The target was the transcription regulator AsnC/Lrp ligand binding domain-containing protein.

Target sequence: MVLQRRRRTLIKVYVLVVAEPGSDKKVAQALREMPEVTNVHEVMGPYDVVVEFQVETMQEVPPILTERIRTVDGIESTTSLVTLPD

Starting nanobody, numbered sequentially along the chain: QLQLVESGGGLVQPGGSLRLSCEASGFISSRGVTAWYRQAPGKQRELVAFIVSPDLSFYADSVKGRFTISRDNAKNTVYLQMNSLRPEDTAIYYCAKHAPISPDSEEIYWGKGTPVTVSS

Folding the sequences together gives this model.
Amino acid sequence: MVLQRRRRTLIKVYVLVVAEPGSDKKVAQALREMPEVTNVHEVMGPYDVVVEFQVETMQEVPPILTERIRTVDGIESTTSLVTLPD
Amino acid sequence: QLQLVESGGGLVQPGGSLRLSCEASGFISSRGVTAWYRQAPGKQRELVAFIVSPDLSFYADSVKGRFTISRDNAKNTVYLQMNSLRPEDTAIYYCAKHAPISPDSEEIYWGKGTPVTVSS
């Protein structure tokens, strides 16, 4: 039996955010303050903000999406890209 | 009904190149993003790349610098240029459309996949 704790791959999650008009900077700043978030990009185009976070397990993803990210004032909608188990 | 059809997969030697295409047809929403995923035998499906705008694309660390995603809106087609291919890139490659439905929900529409084998 081989223990390989130090080689586990983190799961990256990207959340594409549409902000309410005039709220994109406020939303980006609130997301940057979250300890789970590793990068925030303010963008031009069909989305206003792209958020990156990393977790060790898939079970960590839904709470971060629903209880942390989606509770930020000024978010109109989100789209998530995650690696899903089979 | 949205349909996604992947093409361009095949057998290639290490160091070679392939270009995958994902053509969308049927009802095509302007919202959302198109992404490439891959799944090797016995492994979990992983995100490879997605494109947010002509100037903003994201890549898995394992393919960064070797793969390029692009979009041709006139053809409703998203491409994945794969250069410097390695045996570890062997997988079935899937195109996916991630579309928001409401502030709290989204749908993922999948293509059937195109197999890529990198082997000498």

Every structure and every effect on binding described here was computed by a predictive model, and none was measured.

The first mutant changed Phe58 to Leu and Tyr59 to Asn in the nanobody's CDR2, and predicted affinity decreased. Phe58 had rested against the target's strand residues Tyr14, His41 and Val50, while Tyr59 only grazed Tyr14. With both rings gone, the binder could not be placed reliably. The loss of the better-engaged Phe58 was the likelier cause, though the pair could not prove it. The starting design remained the incumbent.

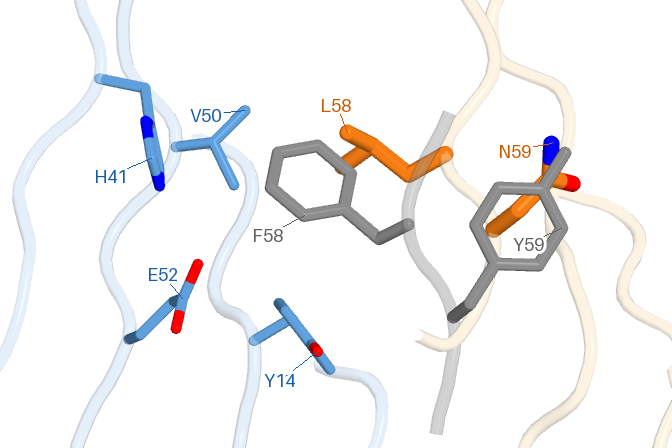
Phe58 to Leu and Tyr59 to Asn, with old side chains in gray, new ones in orange, and target Tyr14, His41, Val50 and Glu52 in blue. In every panel, a dashed line is a polar contact in that particular model; the text goes by what most predictions agree on, which may be fewer bonds.

Changing Gly32 to Ser in CDR1 increased predicted affinity. The glycine backbone had hydrogen-bonded to target Tyr47, which the serine only brushed. Next door, binder Arg31 took over that backbone bond and settled against target Val18, while binder Val33 lost contact with target Leu81. Serine is less flexible than glycine and may have favored this arrangement of the loop. The mutant became the incumbent.

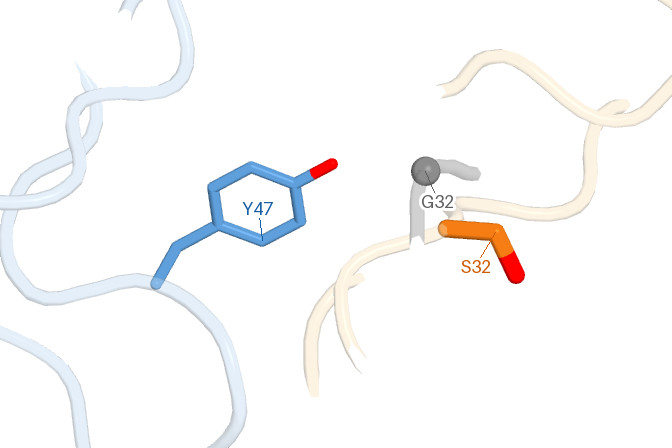
Gly32 to Ser, beside target Tyr47.

Phe50 to Ser and Phe58 to Asn, both in CDR2, together caused a large decrease in predicted affinity. Phe50 had covered target Tyr14 and Leu81, and Phe58 had covered Tyr14, His41 and Val50. No dependable binding arrangement emerged for the mutant. Small polar side chains probably could not replace broad rings on this mostly hydrophobic surface.

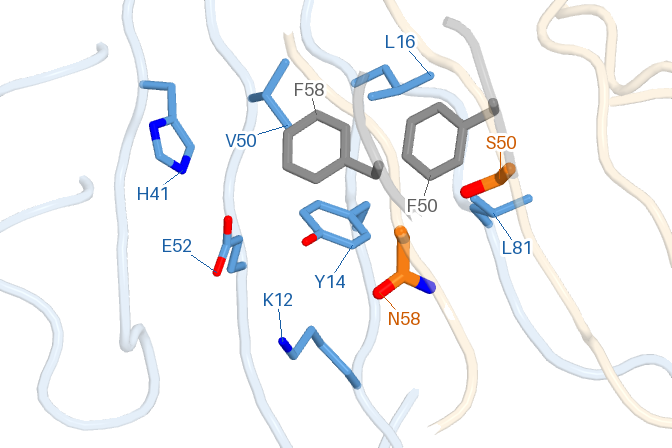
Phe50 to Ser and Phe58 to Asn, with target residues including Tyr14, His41, Val50 and Leu81.

With Ser30 to Arg in CDR1, predicted affinity stayed about the same. Both side chains made only glancing contact with target Pro46, so the added length and charge apparently found no partner. The mutation was not kept.

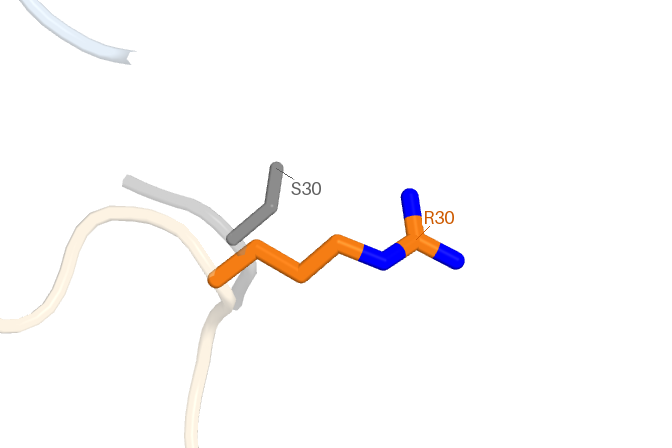
Ser30 to Arg, with no target residue near enough to draw.

The next mutant combined Leu56 to Asn in CDR2 with Pro100 to Leu in CDR3, and predicted affinity increased. Leu56 had leaned on target His41, whereas Asn56 lay against Val43 and hydrogen-bonded to the backbone of Met44. Pro100 had skimmed target Ser77, Thr78 and Thr79, whereas Leu100 nestled against Tyr47 and Ser77.

Elsewhere, binder Ser53 gained its own bond to the Met44 backbone, and binder Phe50 reached target Leu16. The binder gave up hydrogen bonds from Arg31 to target Tyr47 and from Glu106 to target Ser80, along with Val52's contact with target Val50. An amide suits exposed loop backbone and leucine suits a tyrosine ring, so either mutation could have helped. Both were carried forward.

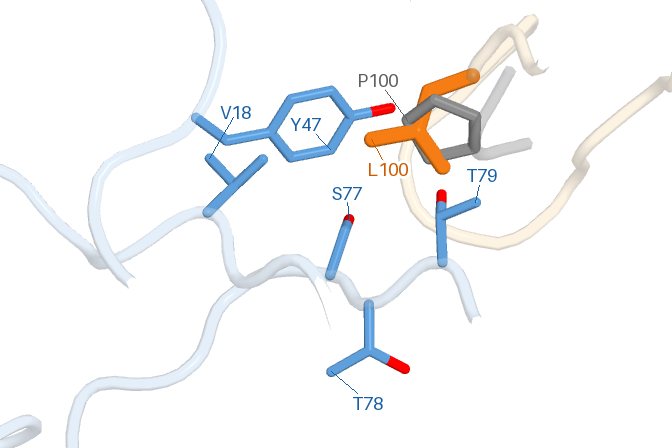
Pro100 to Leu, with target Val18, Tyr47, Ser77, Thr78 and Thr79.

Pairing Ser30 to Arg with Val52 to Ile left predicted affinity essentially unchanged. In CDR2, Val52 had sat loosely by the target's loop from Val43 to Tyr47, and the larger Ile52 pressed against Val43 and Pro46. Arg30 came just within reach of Pro46, and binder Glu106 gained a hydrogen bond to target Thr79. The added contacts brought no evident benefit, and the incumbent stayed.

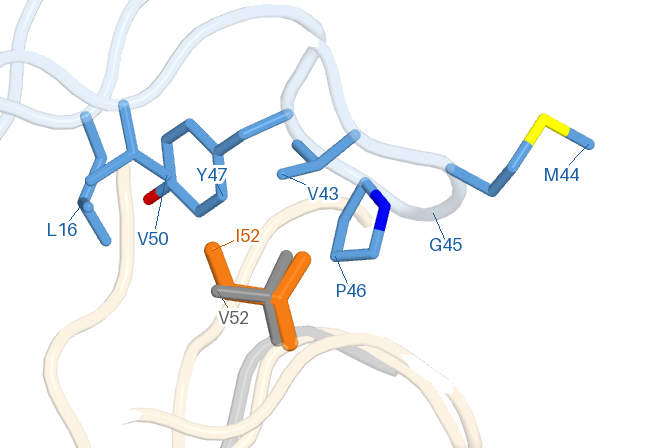
Val52 to Ile, with target Leu16, Val50 and the loop from Val43 to Tyr47.

When Val52 to Ile came with Ser53 to Tyr, predicted affinity decreased sharply. Ile52 met target Leu16, Pro46 and Tyr47. Tyr53 lay against Pro46 but lacked the serine's hydrogen bond to the Met44 backbone, and binder Leu100 lost its hold on target Tyr47. Since Ile52 had just been tolerated, suspicion fell on the tyrosine, whose hydroxyl sits much farther from the main chain than serine's.

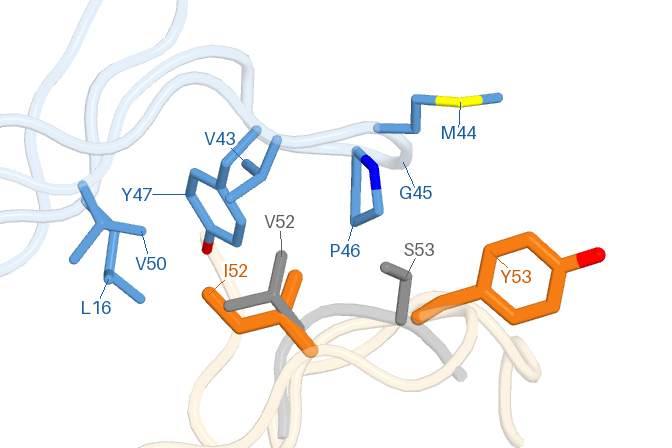
Val52 to Ile and Ser53 to Tyr, with target residues including Leu16, Met44, Pro46 and Tyr47.

Pro103 to Lys in CDR3 made no appreciable difference to predicted affinity. The backbone hydrogen bond to target Ser77 survived, the lysine lay along target Glu76 without forming a salt bridge, and binder Val52 gained contact with target Val43. The backbone may have mattered more here than the side chain. Proline was retained.

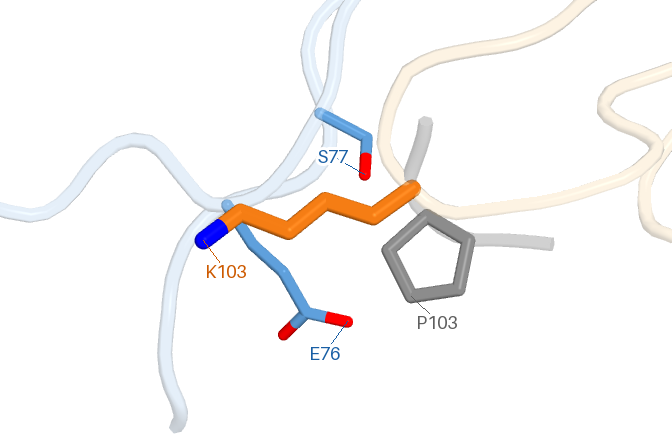
Pro103 to Lys, beside target Glu76 and Ser77.

Mutating Leu100 to Phe in CDR3 produced a large decrease in predicted affinity. Leucine had touched both Tyr47 and Ser77 of the target, but phenylalanine kept only Ser77. A new contact between binder Val52 and target Val43 did not compensate. The rigid ring probably fitted beside Tyr47 less well than the smaller, branched leucine, although both are hydrophobic.

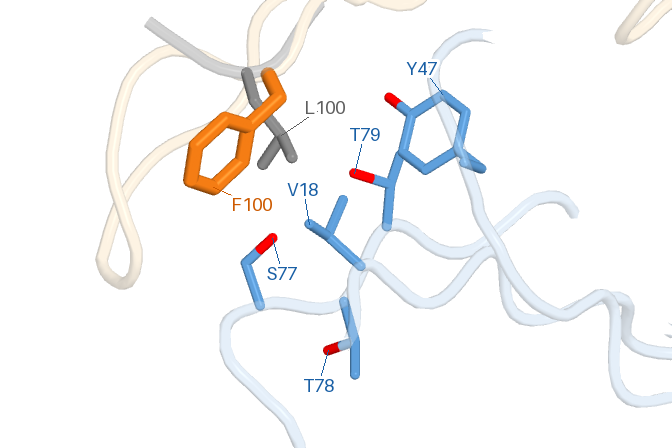
Leu100 to Phe, with target Val18, Tyr47 and Ser77 through Thr79.

Val52 to Ile was then tried alone, and predicted affinity held roughly level. Isoleucine again replaced loose contacts with closer ones at target Val43 and Pro46, and binder Glu106 again bonded to target Thr79. Valine stayed in the incumbent. The result strengthened the inference that Tyr53, alone or by crowding Ile52, had caused that pair's decrease.

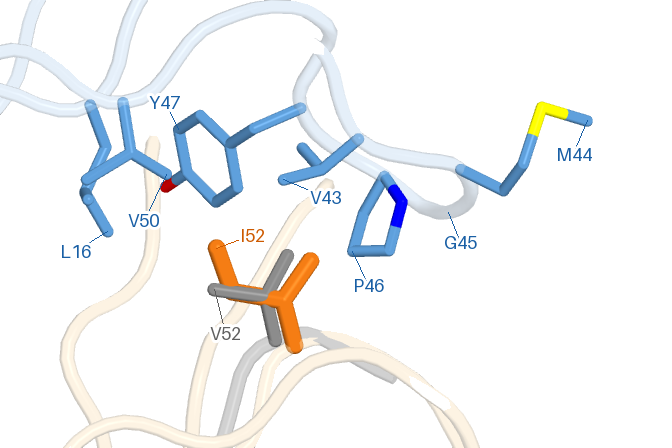
Val52 to Ile, with target residues including Val43, Pro46 and Val50.

For the mutant carrying Phe58 to Ile and Leu100 to His, predicted affinity decreased steeply. It had no trustworthy modelled position on the target, so its new contacts were unknown. The mutations removed the ring that met target Tyr14, His41 and Val50, and put a polar ring where leucine had met Tyr47 and Ser77. Either could have done the damage.

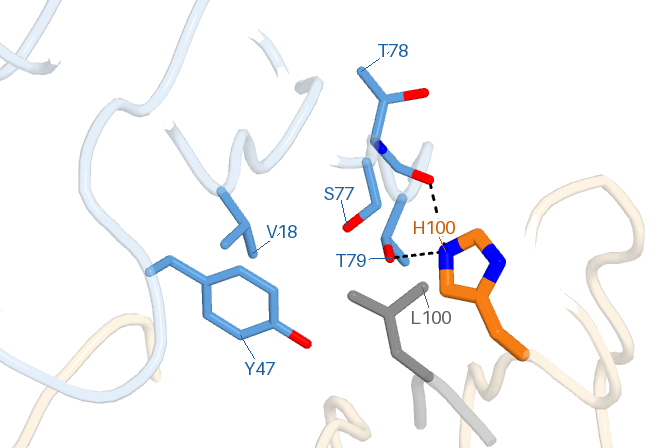
Leu100 to His, with target Val18, Tyr47 and Ser77 through Thr79.

In CDR1, Ser30 to Ile together with Ser32 to Thr decreased predicted affinity. Position 30 had no lasting contact with the target before or after, and Thr32 grazed target Pro46 and Tyr47 just as serine had. The contacts did not explain the result. Both new residues branch close to the backbone, which might have strained the loop.

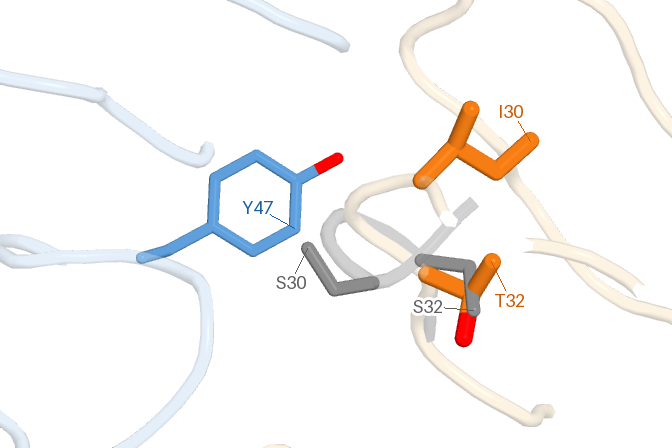
Ser30 to Ile and Ser32 to Thr, with target Tyr47.

Ile108 to Thr in CDR3 increased predicted affinity, and this mutant became the incumbent. Neither residue engaged the target consistently, so the interface offered no direct explanation. A smaller, more polar side chain may have suited the loop's own shape or its exposure to solvent.

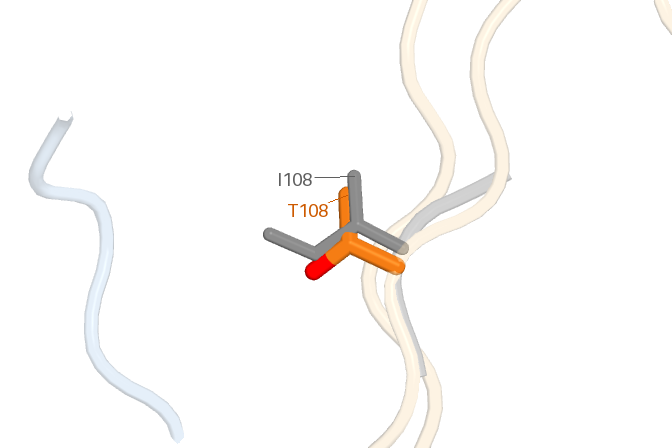
Ile108 to Thr, with no target residue close enough to show.

Ser30 to Ile plus Arg31 to Phe in CDR1 brought a large decrease in predicted affinity. Position 30 still only brushed target Pro46, while Phe31 kept arginine's contact with target Val18 and added Pro46. In the binder's framework, Gln44 gained contact with target Leu84, and Leu47 with target Thr83. These additions did not account for the decrease. Ile30 had now appeared in two unfavorable mutants, but never alone, so the blame could not be assigned.

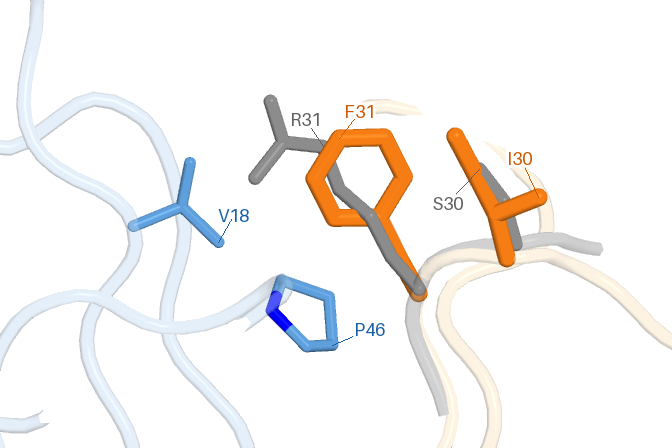
Ser30 to Ile and Arg31 to Phe, with target Val18 and Pro46.

The single mutation Phe58 to His in CDR2 greatly decreased predicted affinity. In the incumbent, Phe58 spanned target Tyr14, His41, Val43 and Val50. Histidine kept all but Val43, and binder Asn56 lost its hydrogen bond to the target's Met44 backbone. A ring alone was evidently not enough: this patch seemed to need phenylalanine's size and hydrophobicity, which may also have helped position Asn56.

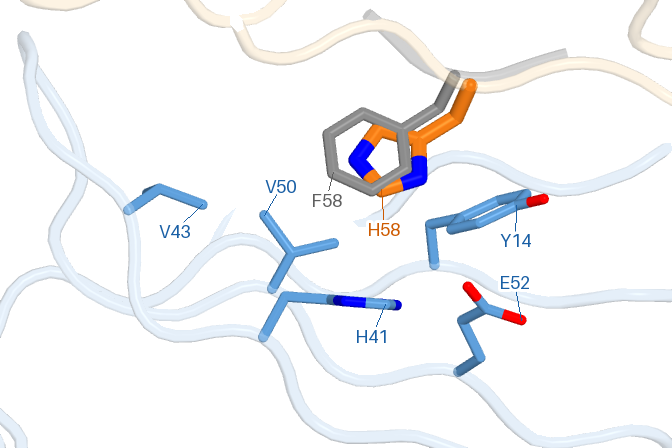
Phe58 to His, with target Tyr14, His41, Val43, Val50 and Glu52.

Combining Val33 to Ala in CDR1 with Phe58 to Asp decreased predicted affinity by a wide margin. Val33 had sat against target Leu16 and Tyr47, and Phe58 against the patch around Tyr14. The mutant's placement was too uncertain to read contacts from. Alanine offers less hydrophobic surface, and aspartate would be costly to bury near target Glu52, so both plausibly contributed.

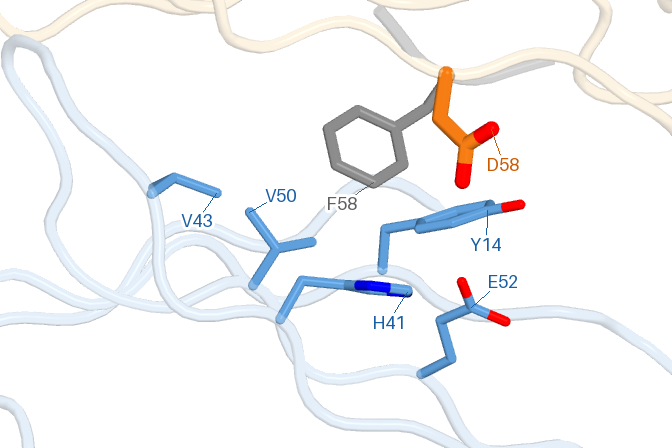
Phe58 to Asp, with target Tyr14, His41, Val43, Val50 and Glu52.

Ser30 to Arg and Ser53 to Asn were made together, and predicted affinity decreased. Arg30, like serine, stayed at the fringe of target Pro46. Asn53 kept the bond to the Met44 backbone and also pressed against that residue, but binder Asn56 lost its own bond there. Binder Gln44 and Leu47 picked up target Leu84 and Thr83, respectively. Because Arg30 had been neutral in earlier designs, the likelier explanation was that the larger Asn53 competed with Asn56.

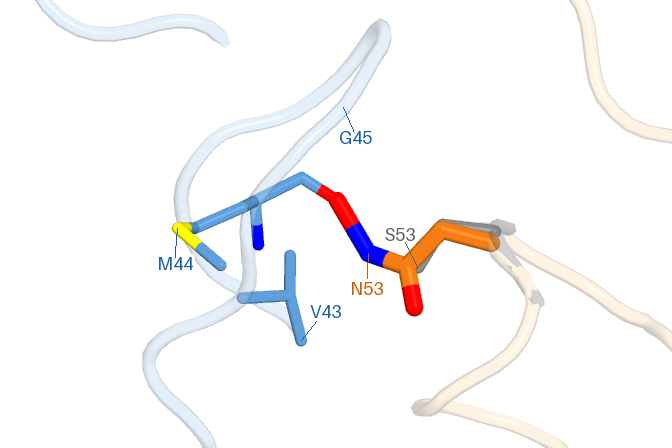
Ser53 to Asn, beside target Val43, Met44 and Gly45.

After His98 to Val in CDR3, predicted affinity decreased. Histidine had stretched across target Thr79 and Leu81, while valine reached only Leu81, and binder Leu100 lost contact with target Tyr47. Binder Arg31 did gain contact with Tyr47, and binder Pro103 formed a main-chain hydrogen bond with target Thr78. The shorter side chain may have let CDR3 settle into a less favorable position.

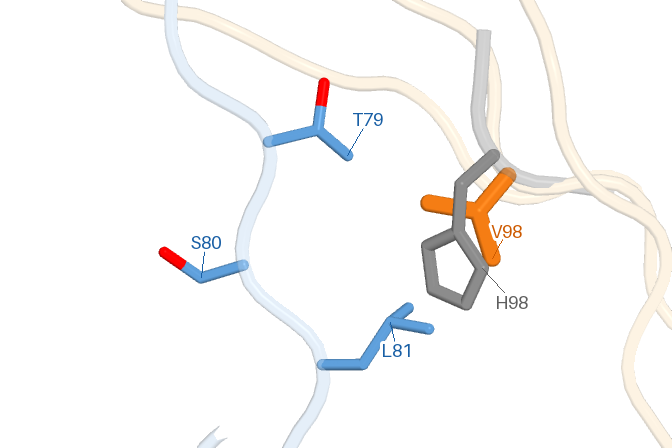
His98 to Val, with target Thr79, Ser80 and Leu81.

The best design overall carried Gly32 to Ser, Leu56 to Asn, Pro100 to Leu and Ile108 to Thr. Its predicted affinity was far higher than the starting nanobody's, although its interface was modelled with only moderate confidence.

Final sequence: QLQLVESGGGLVQPGGSLRLSCEASGFISSRSVTAWYRQAPGKQRELVAFIVSPDNSFYADSVKGRFTISRDNAKNTVYLQMNSLRPEDTAIYYCAKHALISPDSEETYWGKGTPVTVSS

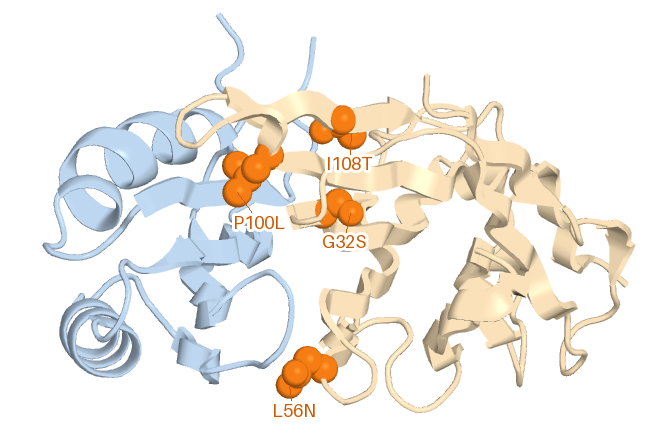
The final complex, with the target in pale blue, the binder in pale orange and the mutated side chains as orange spheres.

The predictions favored a binder that covered the target's strands with hydrophobic side chains. Binder Val33, Leu47, Phe50 and Phe58 together lay over target Tyr14, Leu16, Val50 and Leu81. The evidence was clearest for phenylalanine at 58, since every mutant that replaced it fared worse, including the one with histidine alone. Beside that patch, the target's Met44 backbone suited compact hydrogen-bonding partners, serine at binder position 53 and asparagine at 56.

In CDR3, the predictions preferred leucine at 100 against target Tyr47 and histidine at 98 across Thr79 and Leu81, while binder Pro103 and Glu106 supplied hydrogen bonds to target Ser77 and Ser80. They also favored serine at 32 and threonine at 108, despite little or no direct contact. The changes to avoid were smaller or polar residues at 58, phenylalanine at 100, valine at 98 and probably anything larger than serine at 53. Arginine at 30, isoleucine at 52 and lysine at 103 were merely tolerated, and extra contacts alone were a poor guide to predicted affinity.